# Side-chain changes in a nanobody directed at an LpdD-like protein

The target was the LpdD-like chaperone-like domain-containing protein of Candidatus Methanosuratincola.

Target sequence: MGITASFGKGRYRIFAEAIQAGDGIIVYVGGGERPHIGGFSLSDPPASAVSFSIPLHKDFVVSHQVSEKVSRATGKRCLAVSGIHVENATKEEISMLVNNALACTDILIELMREAGLSSTASTSPTS

Starting nanobody, numbered sequentially: QVQLVESGGGPVEAGGSLRLSCAASGRTSSIYLTAWFRQAPGKEREFLSVLTRRGVLLSIADSVKGRFTMSRDPAKITVYLQMNGLKPEDTAVYYCAAAKSLFYSENYRESDFDDWGQGTQVTVSS

Folding the sequences together gives this model.
């Protein structure tokens, strides 16, 4: 099973899950009123992320930031998938959802360190 | 099987302090999160705080923030709840709970935890 985090309340709640995929990481970040698959990004250090999105939403902006943040923190290839939707969201609501998604990502990074999934040299597990 | 035993409860005057302990035994390697909850008479269990195995505080309830401190013995899996500035409304049975998965939530619920202690009574007199 993966490591999970949630942040925010009600229609602004974001759920995130990180799963170890061999020597890489898959992260889903979804939420709002209608979680879905809206876009994805692949970060593969040292290369910059490559992003794709389904037309109509800018979900790839979130997945891009998520994949880069996780990949930078772990040193591993990261595929981030995002799907956050709130019907008729205002600019302010969109900003809140993005901030909650990034907060979830920071929390996942901390939890991945707790679980020994971070690849820093000083934290390389012997187990 | 994980077994949790709380201790350290009892009567205390308002403004006073208590330190609760939660000792774990059995398959303790399966514990990823340890939390404190409390339950006042006629109310649902209220989440208070949660630590990871390595002692990282993931959350503490606003109702006790600044007064309660959760910690653990680095050499043991025993966790503590230091309660300062106690008020009559802190009167409750205090429970230790453990989860077999590592997760973060802003709204930890009773159903998120797999193993529970029997509880220890804290009674704060005015």
């Amino acid at each position: 099973m993966g490591i999970t985090a949630s942040f925010g309340k009600g229609r602004y709640r974001i759920f995130a899950e990180a799963i170890q995929a061999g020597d890489g990481i898959i992260v889903y970040v979804g939420g709002g009123e209608r979680p879905h698959i809206g876009g994805f990004s692949l970060s593969d250090p040292p290369a910059s992320a490559v992003s794709f999105s389904i037309p109509l939403h800018k979900d790839f902006v979130v997945s891009h930031q998520v994949s880069e943040k996780v990949s930078r923190a772990t040193g591993k290839r990261c595929l981030a998938v995002s799907g956050i939707h709130v019907e008729n969201a205002t600019k302010e609501e969109i900003s809140m959802l993005v901030n909650n998604a990034l907060a979830c990502t920071d929390i996942l990074i901390e939890l991945m360190r707790e679980a020994g999934l971070s690849s820093t040299a000083s934290t390389s597990p012997t187990s | 099987q994980v077994q949790l035993v709380e201790s350290g409860g009892g009567p205390v005057e308002a403004g006073g302090s208590l330190r609760l302990s939660c000792a774990a035994s059995g398959r303790t390697s399966s514990i990823y999160l340890t939390a404190w909850f409390r339950q006042a008479p006629g109310k649902e269990r209220e989440f208070l705080s949660v630590l990871t195995r390595r002692g990282v505080l993931l959350s503490i309830a606003d109702s006790v923030k600044g007064r309660f401190t959760m910690s653990r013995d680095p050499a043991k899996i025993t966790v503590y709840l230091q309660m300062n500035g106690l008020k009559p409304e802190d009167t409750a049975v205090y429970y230790c709970a453990a989860a077999k998965s590592l997760f973060y939530s802003e709204n930890y619920r009773e159903s998120d935890f797999d193993d529970w202690g029997q509880g220890t009574q804290v009674t704060v007199s005015s």

All structures and effects on binding were computed predictions, not measurements.

## Ser105Gly

Ser105, in the binder's CDR3, only grazed target Ser6. Predicted binding after Ser105Gly was far worse than that of the starting design, with no reliable pose. So light a contact hardly explains the loss; glycine may have loosened the backbone beside binder Tyr104, which paired with a target strand.

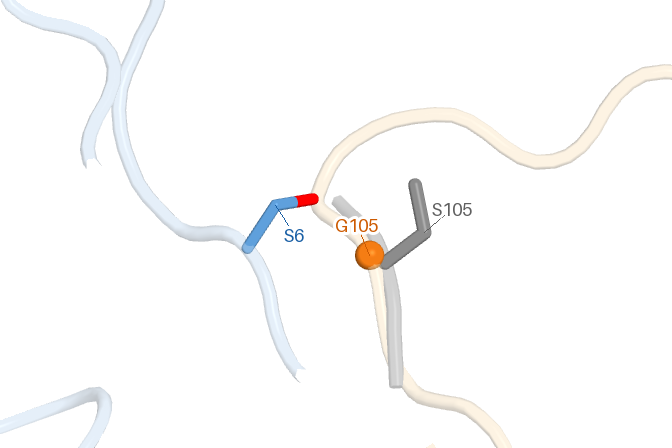
Ser105Gly laid onto the earlier pose, with the old side chain gray, the new residue orange and target Ser6 blue. Dashes in these pictures mark polar contacts in a single prediction; the description keeps to bonds found in a majority of the models.

## Arg54Ile

Arg54 in CDR2 hydrogen-bonded to the backbone of target Arg113, and both packed against target Glu114 and bonded to it through its own backbone. Carrying Arg54Ile, the binder was predicted to be severely impaired. No dependable complex emerged, perhaps because isoleucine lacks the reach and polarity suited to this acidic helix end.

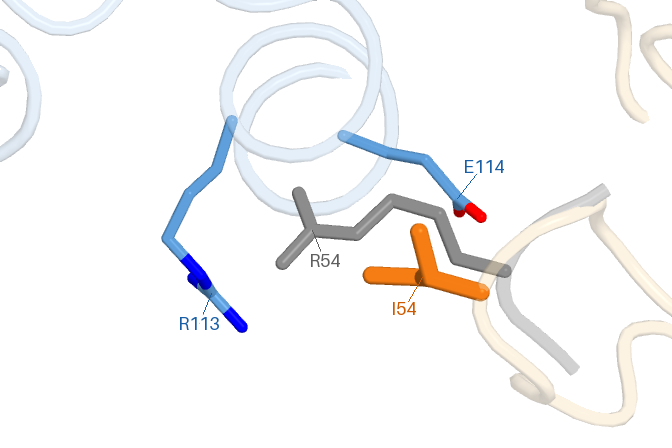
Arg54Ile beside target Arg113 and Glu114.

## Leu102Ile + Tyr104His + Glu106Gln

Binder Leu102 lay against target Leu111 and Glu114. Tyr104 paired its backbone with target Thr4 and Ser6 and touched Ala5, Ser6 and Ile107, while Glu106 met target Phe7 and the Gly8 backbone. In the model, this mutant greatly underperformed the starting design. Its placement was uncertain, and no single change could be blamed.

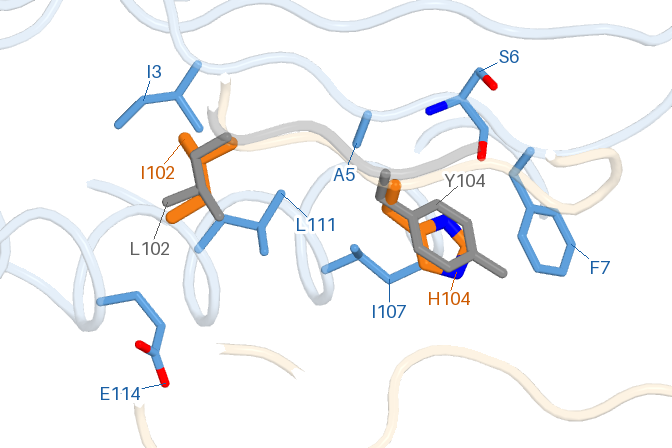
Tyr104His and Leu102Ile with target Ala5, Ile107, Leu111 and Glu114.

## Arg54Ile + Phe103Ile + Tyr104Ile

Isoleucine replaced binder Arg54 at the target helix, Phe103 on target Thr4, and the strand-pairing Tyr104. The computed result was a large loss in affinity, without a credible pose. Arg54Ile had done as much alone, so little could be learned about the other changes.

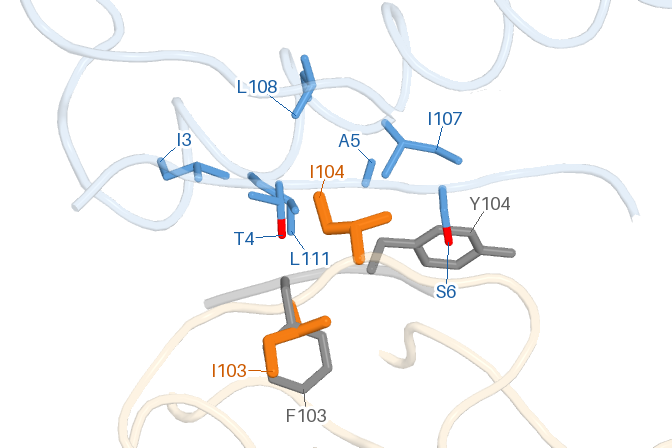
Tyr104Ile and Phe103Ile laid onto the earlier pose, near target Thr4, Ala5 and Ile107.

## Leu58Ile + Phe103Leu + Tyr104Val

Binder Leu58 rested on target Leu111, while Phe103 and Tyr104 lined the target strand. The sequence containing these changes was predicted to bind far more loosely and had no settled pose. All the new side chains were hydrophobic, suggesting that shape mattered as well as nonpolar character.

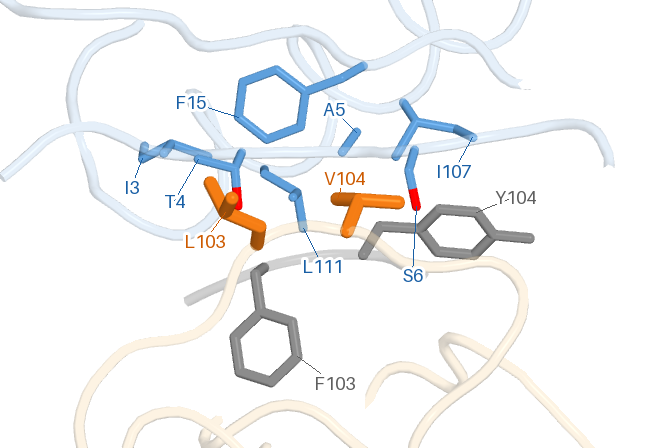
Tyr104Val and Phe103Leu laid onto the earlier pose, near target Thr4, Ala5 and Ile107.

## Ser105Thr

This change added a methyl group to the binder serine that brushed target Ser6. Predicted binding was better than that of the starting design, and the mutant became the current lead. Thr105 hydrogen-bonded to target Ser6. Threonine favors extended backbones, so it probably steadied the paired segment while positioning its hydroxyl.

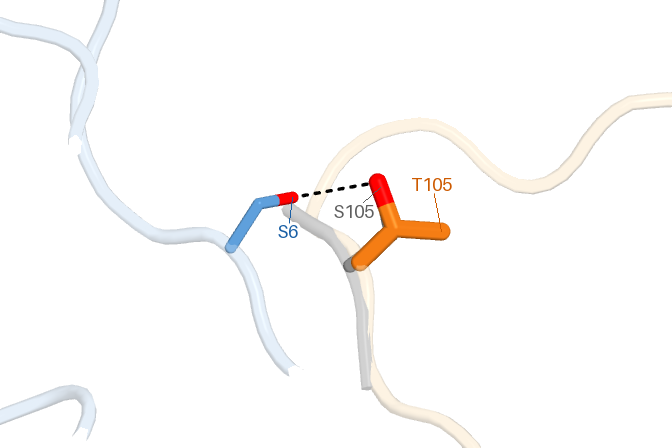
Ser105Thr beside target Ser6.

## Thr52His + Leu102Tyr + Tyr104Ser

Binder Thr52 hydrogen-bonded to target Glu114, Leu102 touched target Ile3, Leu111 and Glu114, and Tyr104 covered target Ala5 and Ile107. With these changes, modelled binding was badly impaired relative to the current lead. No trustworthy pose remained; crowding at 52 or 102 and lost packing at 104 were all plausible causes.

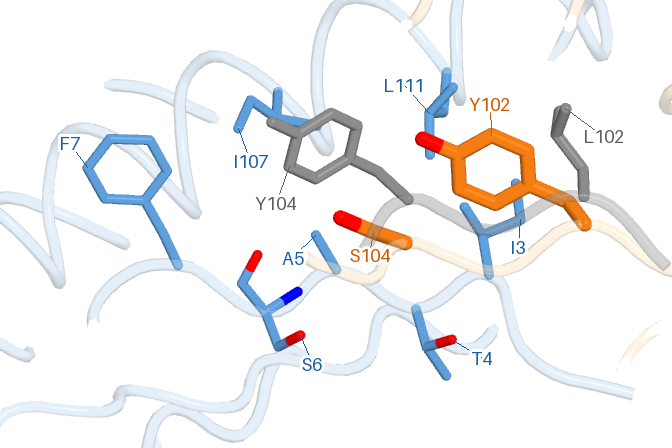
Leu102Tyr and Tyr104Ser laid onto the earlier pose, near target Ile3, Ala5, Ile107 and Leu111.

## Val56Lys + Phe103Gln + Asn107Asp

Binder Val56 skimmed target Glu114, Phe103 leaned on target Thr4, and Asn107 had no lasting contact. The mutant outperformed the current lead in the prediction, and all three changes were carried forward.

Lys56 formed a salt bridge with target Glu110 and lay along Glu114. Gln103 only grazed target Thr4 and Leu111, and binder Asp107 still had no steady partner. Binder Arg53 and Leu102 lost their contacts with target Glu114. Placing a positive charge against the acidic helix was the likeliest benefit, although no mutant isolated it.

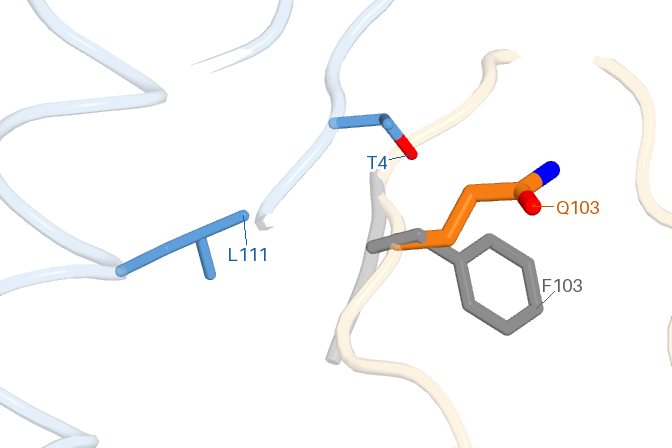
Phe103Gln with target Thr4 and Leu111.

## Thr52Leu + Lys56Gly + Thr105Ser

Binder Thr52, Lys56 and Thr105 made polar links to target Glu114, Glu110 and Ser6, respectively. Their replacement brought a predicted loss in affinity. All those links disappeared, though Leu52 still touched target Glu114. Contacts gained by binder Tyr32 with target Ala115, and by Arg53 and Leu102 with target Glu114, apparently did not compensate.

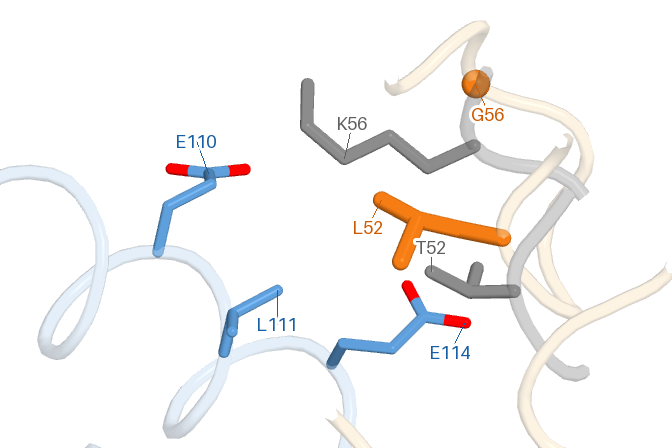
Thr52Leu and Lys56Gly with target Glu110, Leu111 and Glu114.

## Tyr32Phe + Thr52Ser + Tyr104Phe

Tyr32 in CDR1 touched target Met1, Thr52 bonded to target Glu114, and Tyr104 sat on target Ala5 and Ile107. The altered sequence was expected to bind more loosely than the current lead. Ser52 and Phe104 preserved the old contacts, but Phe32 had no steady partner and Lys56 no longer packed against target Glu114. The cost therefore seemed more likely to arise at 32 or 52.

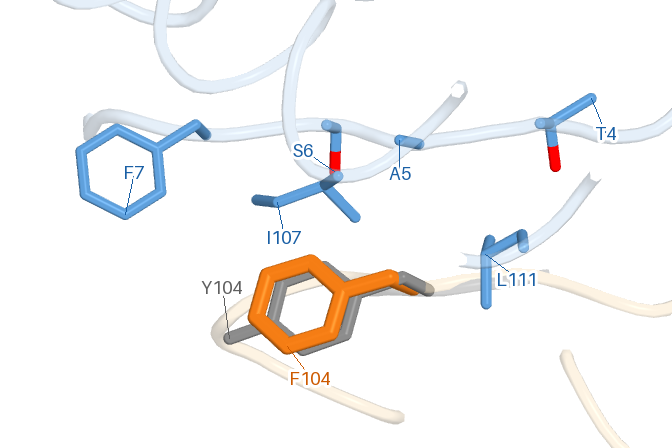
Tyr104Phe with target Thr4, Ala5, Ser6 and Ile107.

## Arg54Gly + Leu102Ile + Tyr104Asn

In the current lead, Arg54 engaged target Glu114, Leu102 touched target Ile3 and Leu111, and both Leu102 and Tyr104 paired with the target strand. Computed binding after these changes was far worse, with no reliable pose. Removing the arginine, branching the side chain nearer the backbone at 102 or losing the ring could each have contributed.

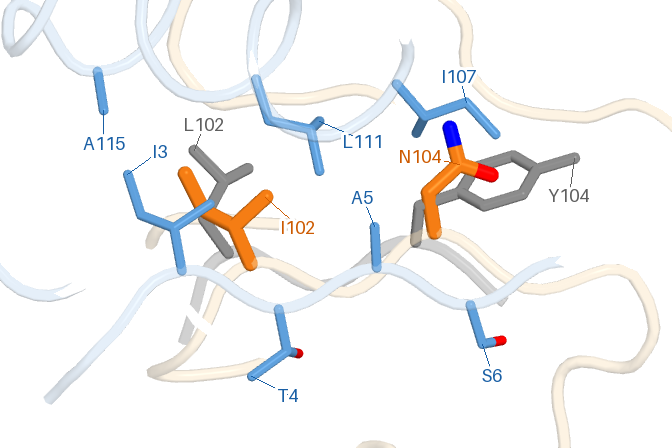
Leu102Ile and Tyr104Asn with target Ile3, Thr4, Ile107 and Leu111.

## Thr52Val + Leu102Glu + Thr105Arg

Binder Thr52 and Thr105 hydrogen-bonded to target Glu114 and Ser6, and Leu102 lay against target Ile3 and Leu111. Carrying these changes, the binder was greatly impaired in predicted binding and could not be placed with confidence. Losing both hydroxyls and forcing a charge into a nonpolar patch were likely liabilities.

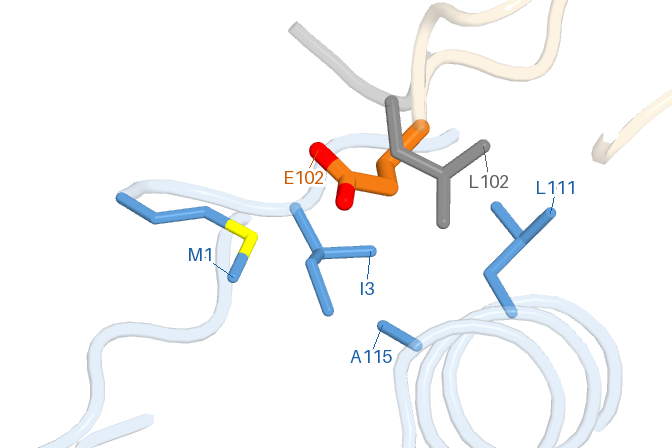
Leu102Glu with target Met1, Ile3, Leu111 and Ala115.

## Asp112Leu

Asp112 in CDR3 made no persistent contact with the target. As modelled, the mutant underperformed the current lead. Leu112 made none either, yet binder Lys56 and Leu58 lost their packing against target Glu114 and Leu111. An indirect shift in loop shape was possible, but direct contacts offered no explanation.

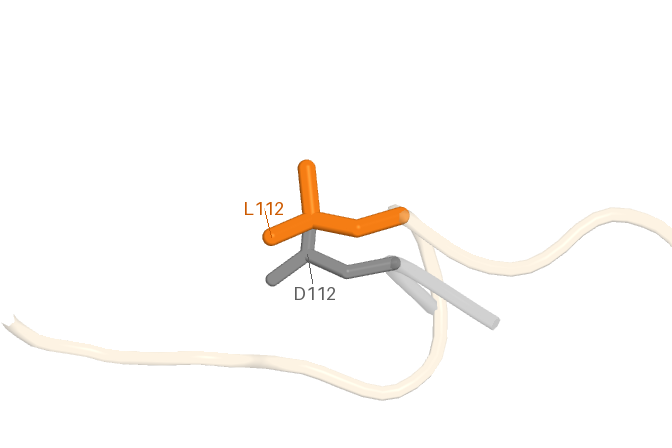
Asp112Leu, with no target residue close enough to be drawn.

## Arg54Asp + Tyr104Pro + Glu106Gly

Binder Arg54 met target Glu114, Tyr104 paired with target Thr4 and Ser6, and Glu106 reached target Phe7 and Gly8. The prediction was a large loss in affinity, with no convincing complex. Aspartate may have been repelled by the acidic helix, and proline lacks the amide hydrogen used in strand pairing.

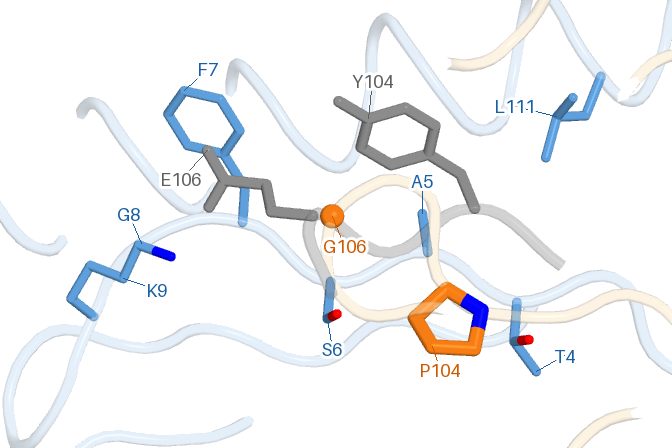
Tyr104Pro and Glu106Gly laid onto the earlier pose, near target Thr4, Ser6, Phe7 and Gly8.

## Tyr32Trp + Leu102Met + Tyr104Phe

Binder Tyr32 touched target Met1, Leu102 met target Ile3 and Leu111, and Tyr104 covered target Ala5 and Ile107. The sequence containing these changes was predicted to bind more tightly and became the current lead.

Trp32 now rested on target Ala115. Met102 retained leucine's contacts and extended to target Glu114 and Ala115, while Phe104 reproduced those of tyrosine. The larger indole and the flexible methionine probably filled space at the helix end, though their contributions were not separated.

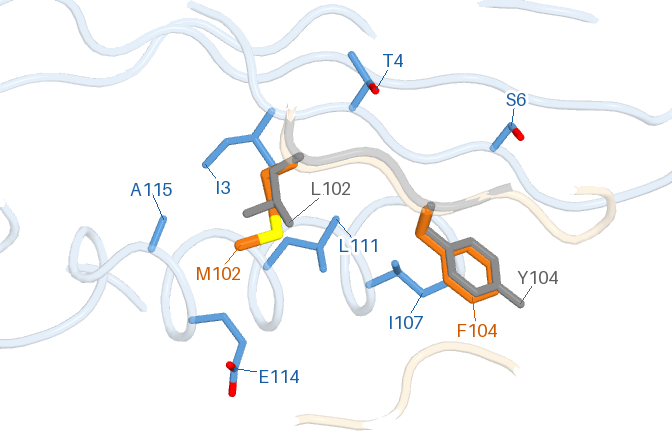
Leu102Met and Tyr104Phe with target Ile3, Ile107, Leu111, Glu114 and Ala115.

## Trp32Phe + Phe104Tyr + Thr105Ile

Binder Trp32 contacted target Ala115, Phe104 lay along the target strand, and Thr105 bonded to target Ser6. Predicted binding after these changes was worse than that of the current lead. Tyr104 kept the same contacts, but Phe32 and Ile105 only brushed their partners, pointing to the smaller ring at 32 or the missing hydroxyl at 105.

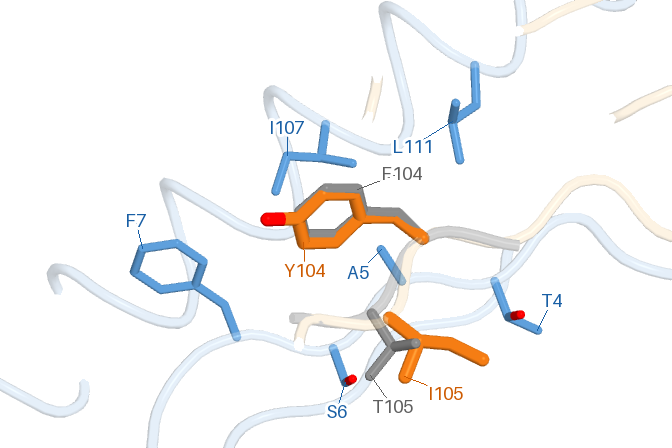
Phe104Tyr and Thr105Ile with target Thr4, Ala5, Ser6 and Ile107.

## Met102Tyr

Binder Met102 nestled among target Ile3, Leu111, Glu114 and Ala115, its backbone bonded to Thr4. With tyrosine there, computed binding was severely impaired and no dependable pose remained. A rigid, polar-tipped ring probably could not fit a space that accepted leucine and methionine.

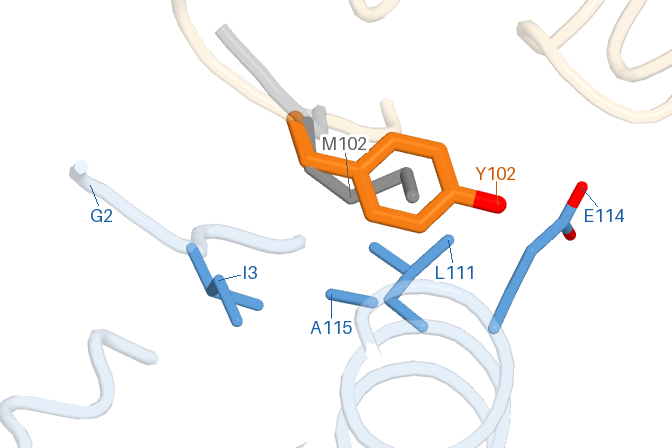
Met102Tyr with target Ile3, Leu111, Glu114 and Ala115.

## Gln103Met

Binder Gln103 made only glancing contact with target Thr4 and Leu111. The mutant was predicted to perform about like the current lead and was not retained. Met103 packed against target Thr4, as phenylalanine once had, suggesting that this contact added little.

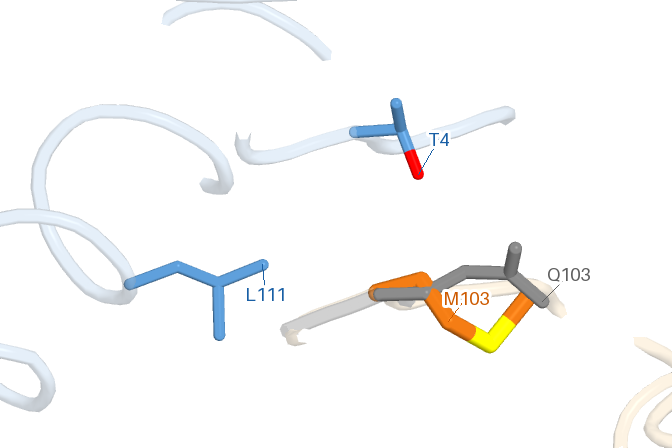
Gln103Met with target Thr4 and Leu111.

## The resulting design and the target's preferences

The best design carried Tyr32Trp + Val56Lys + Leu102Met + Phe103Gln + Tyr104Phe + Ser105Thr + Asn107Asp. It was predicted to bind far better than the starting nanobody, with a confidently modelled interface.

Final sequence: QVQLVESGGGPVEAGGSLRLSCAASGRTSSIWLTAWFRQAPGKEREFLSVLTRRGKLLSIADSVKGRFTMSRDPAKITVYLQMNGLKPEDTAVYYCAAAKSMQFTEDYRESDFDDWGQGTQVTVSS

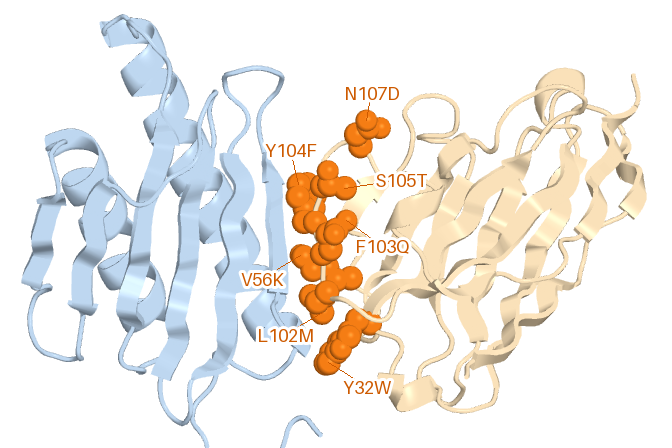
The final complex, with the target pale blue, the binder pale orange and the side chains that differ from the start as orange spheres.

The predictions favored a CDR3 that paired its backbone with target Thr4 and Ser6. Its preferred side chains were a flexible nonpolar one such as methionine at 102, phenylalanine or tyrosine at 104, and threonine at 105, with Glu106 retained against target Phe7 and Gly8. Position 103 was more tolerant. Along the target helix, the favored binder placed Trp32 on Ala115, Leu58 on Leu111, Thr52 and Arg54 at Glu114, and a positive Lys56 by Glu110. Several of these preferences rested on combined changes.

Single changes argued most directly against glycine at binder position 105, isoleucine at 54 and tyrosine at 102, and less strongly against leucine at 112. Every mutant with neither phenylalanine nor tyrosine at 104 also fared far worse in the predictions, though always alongside other changes.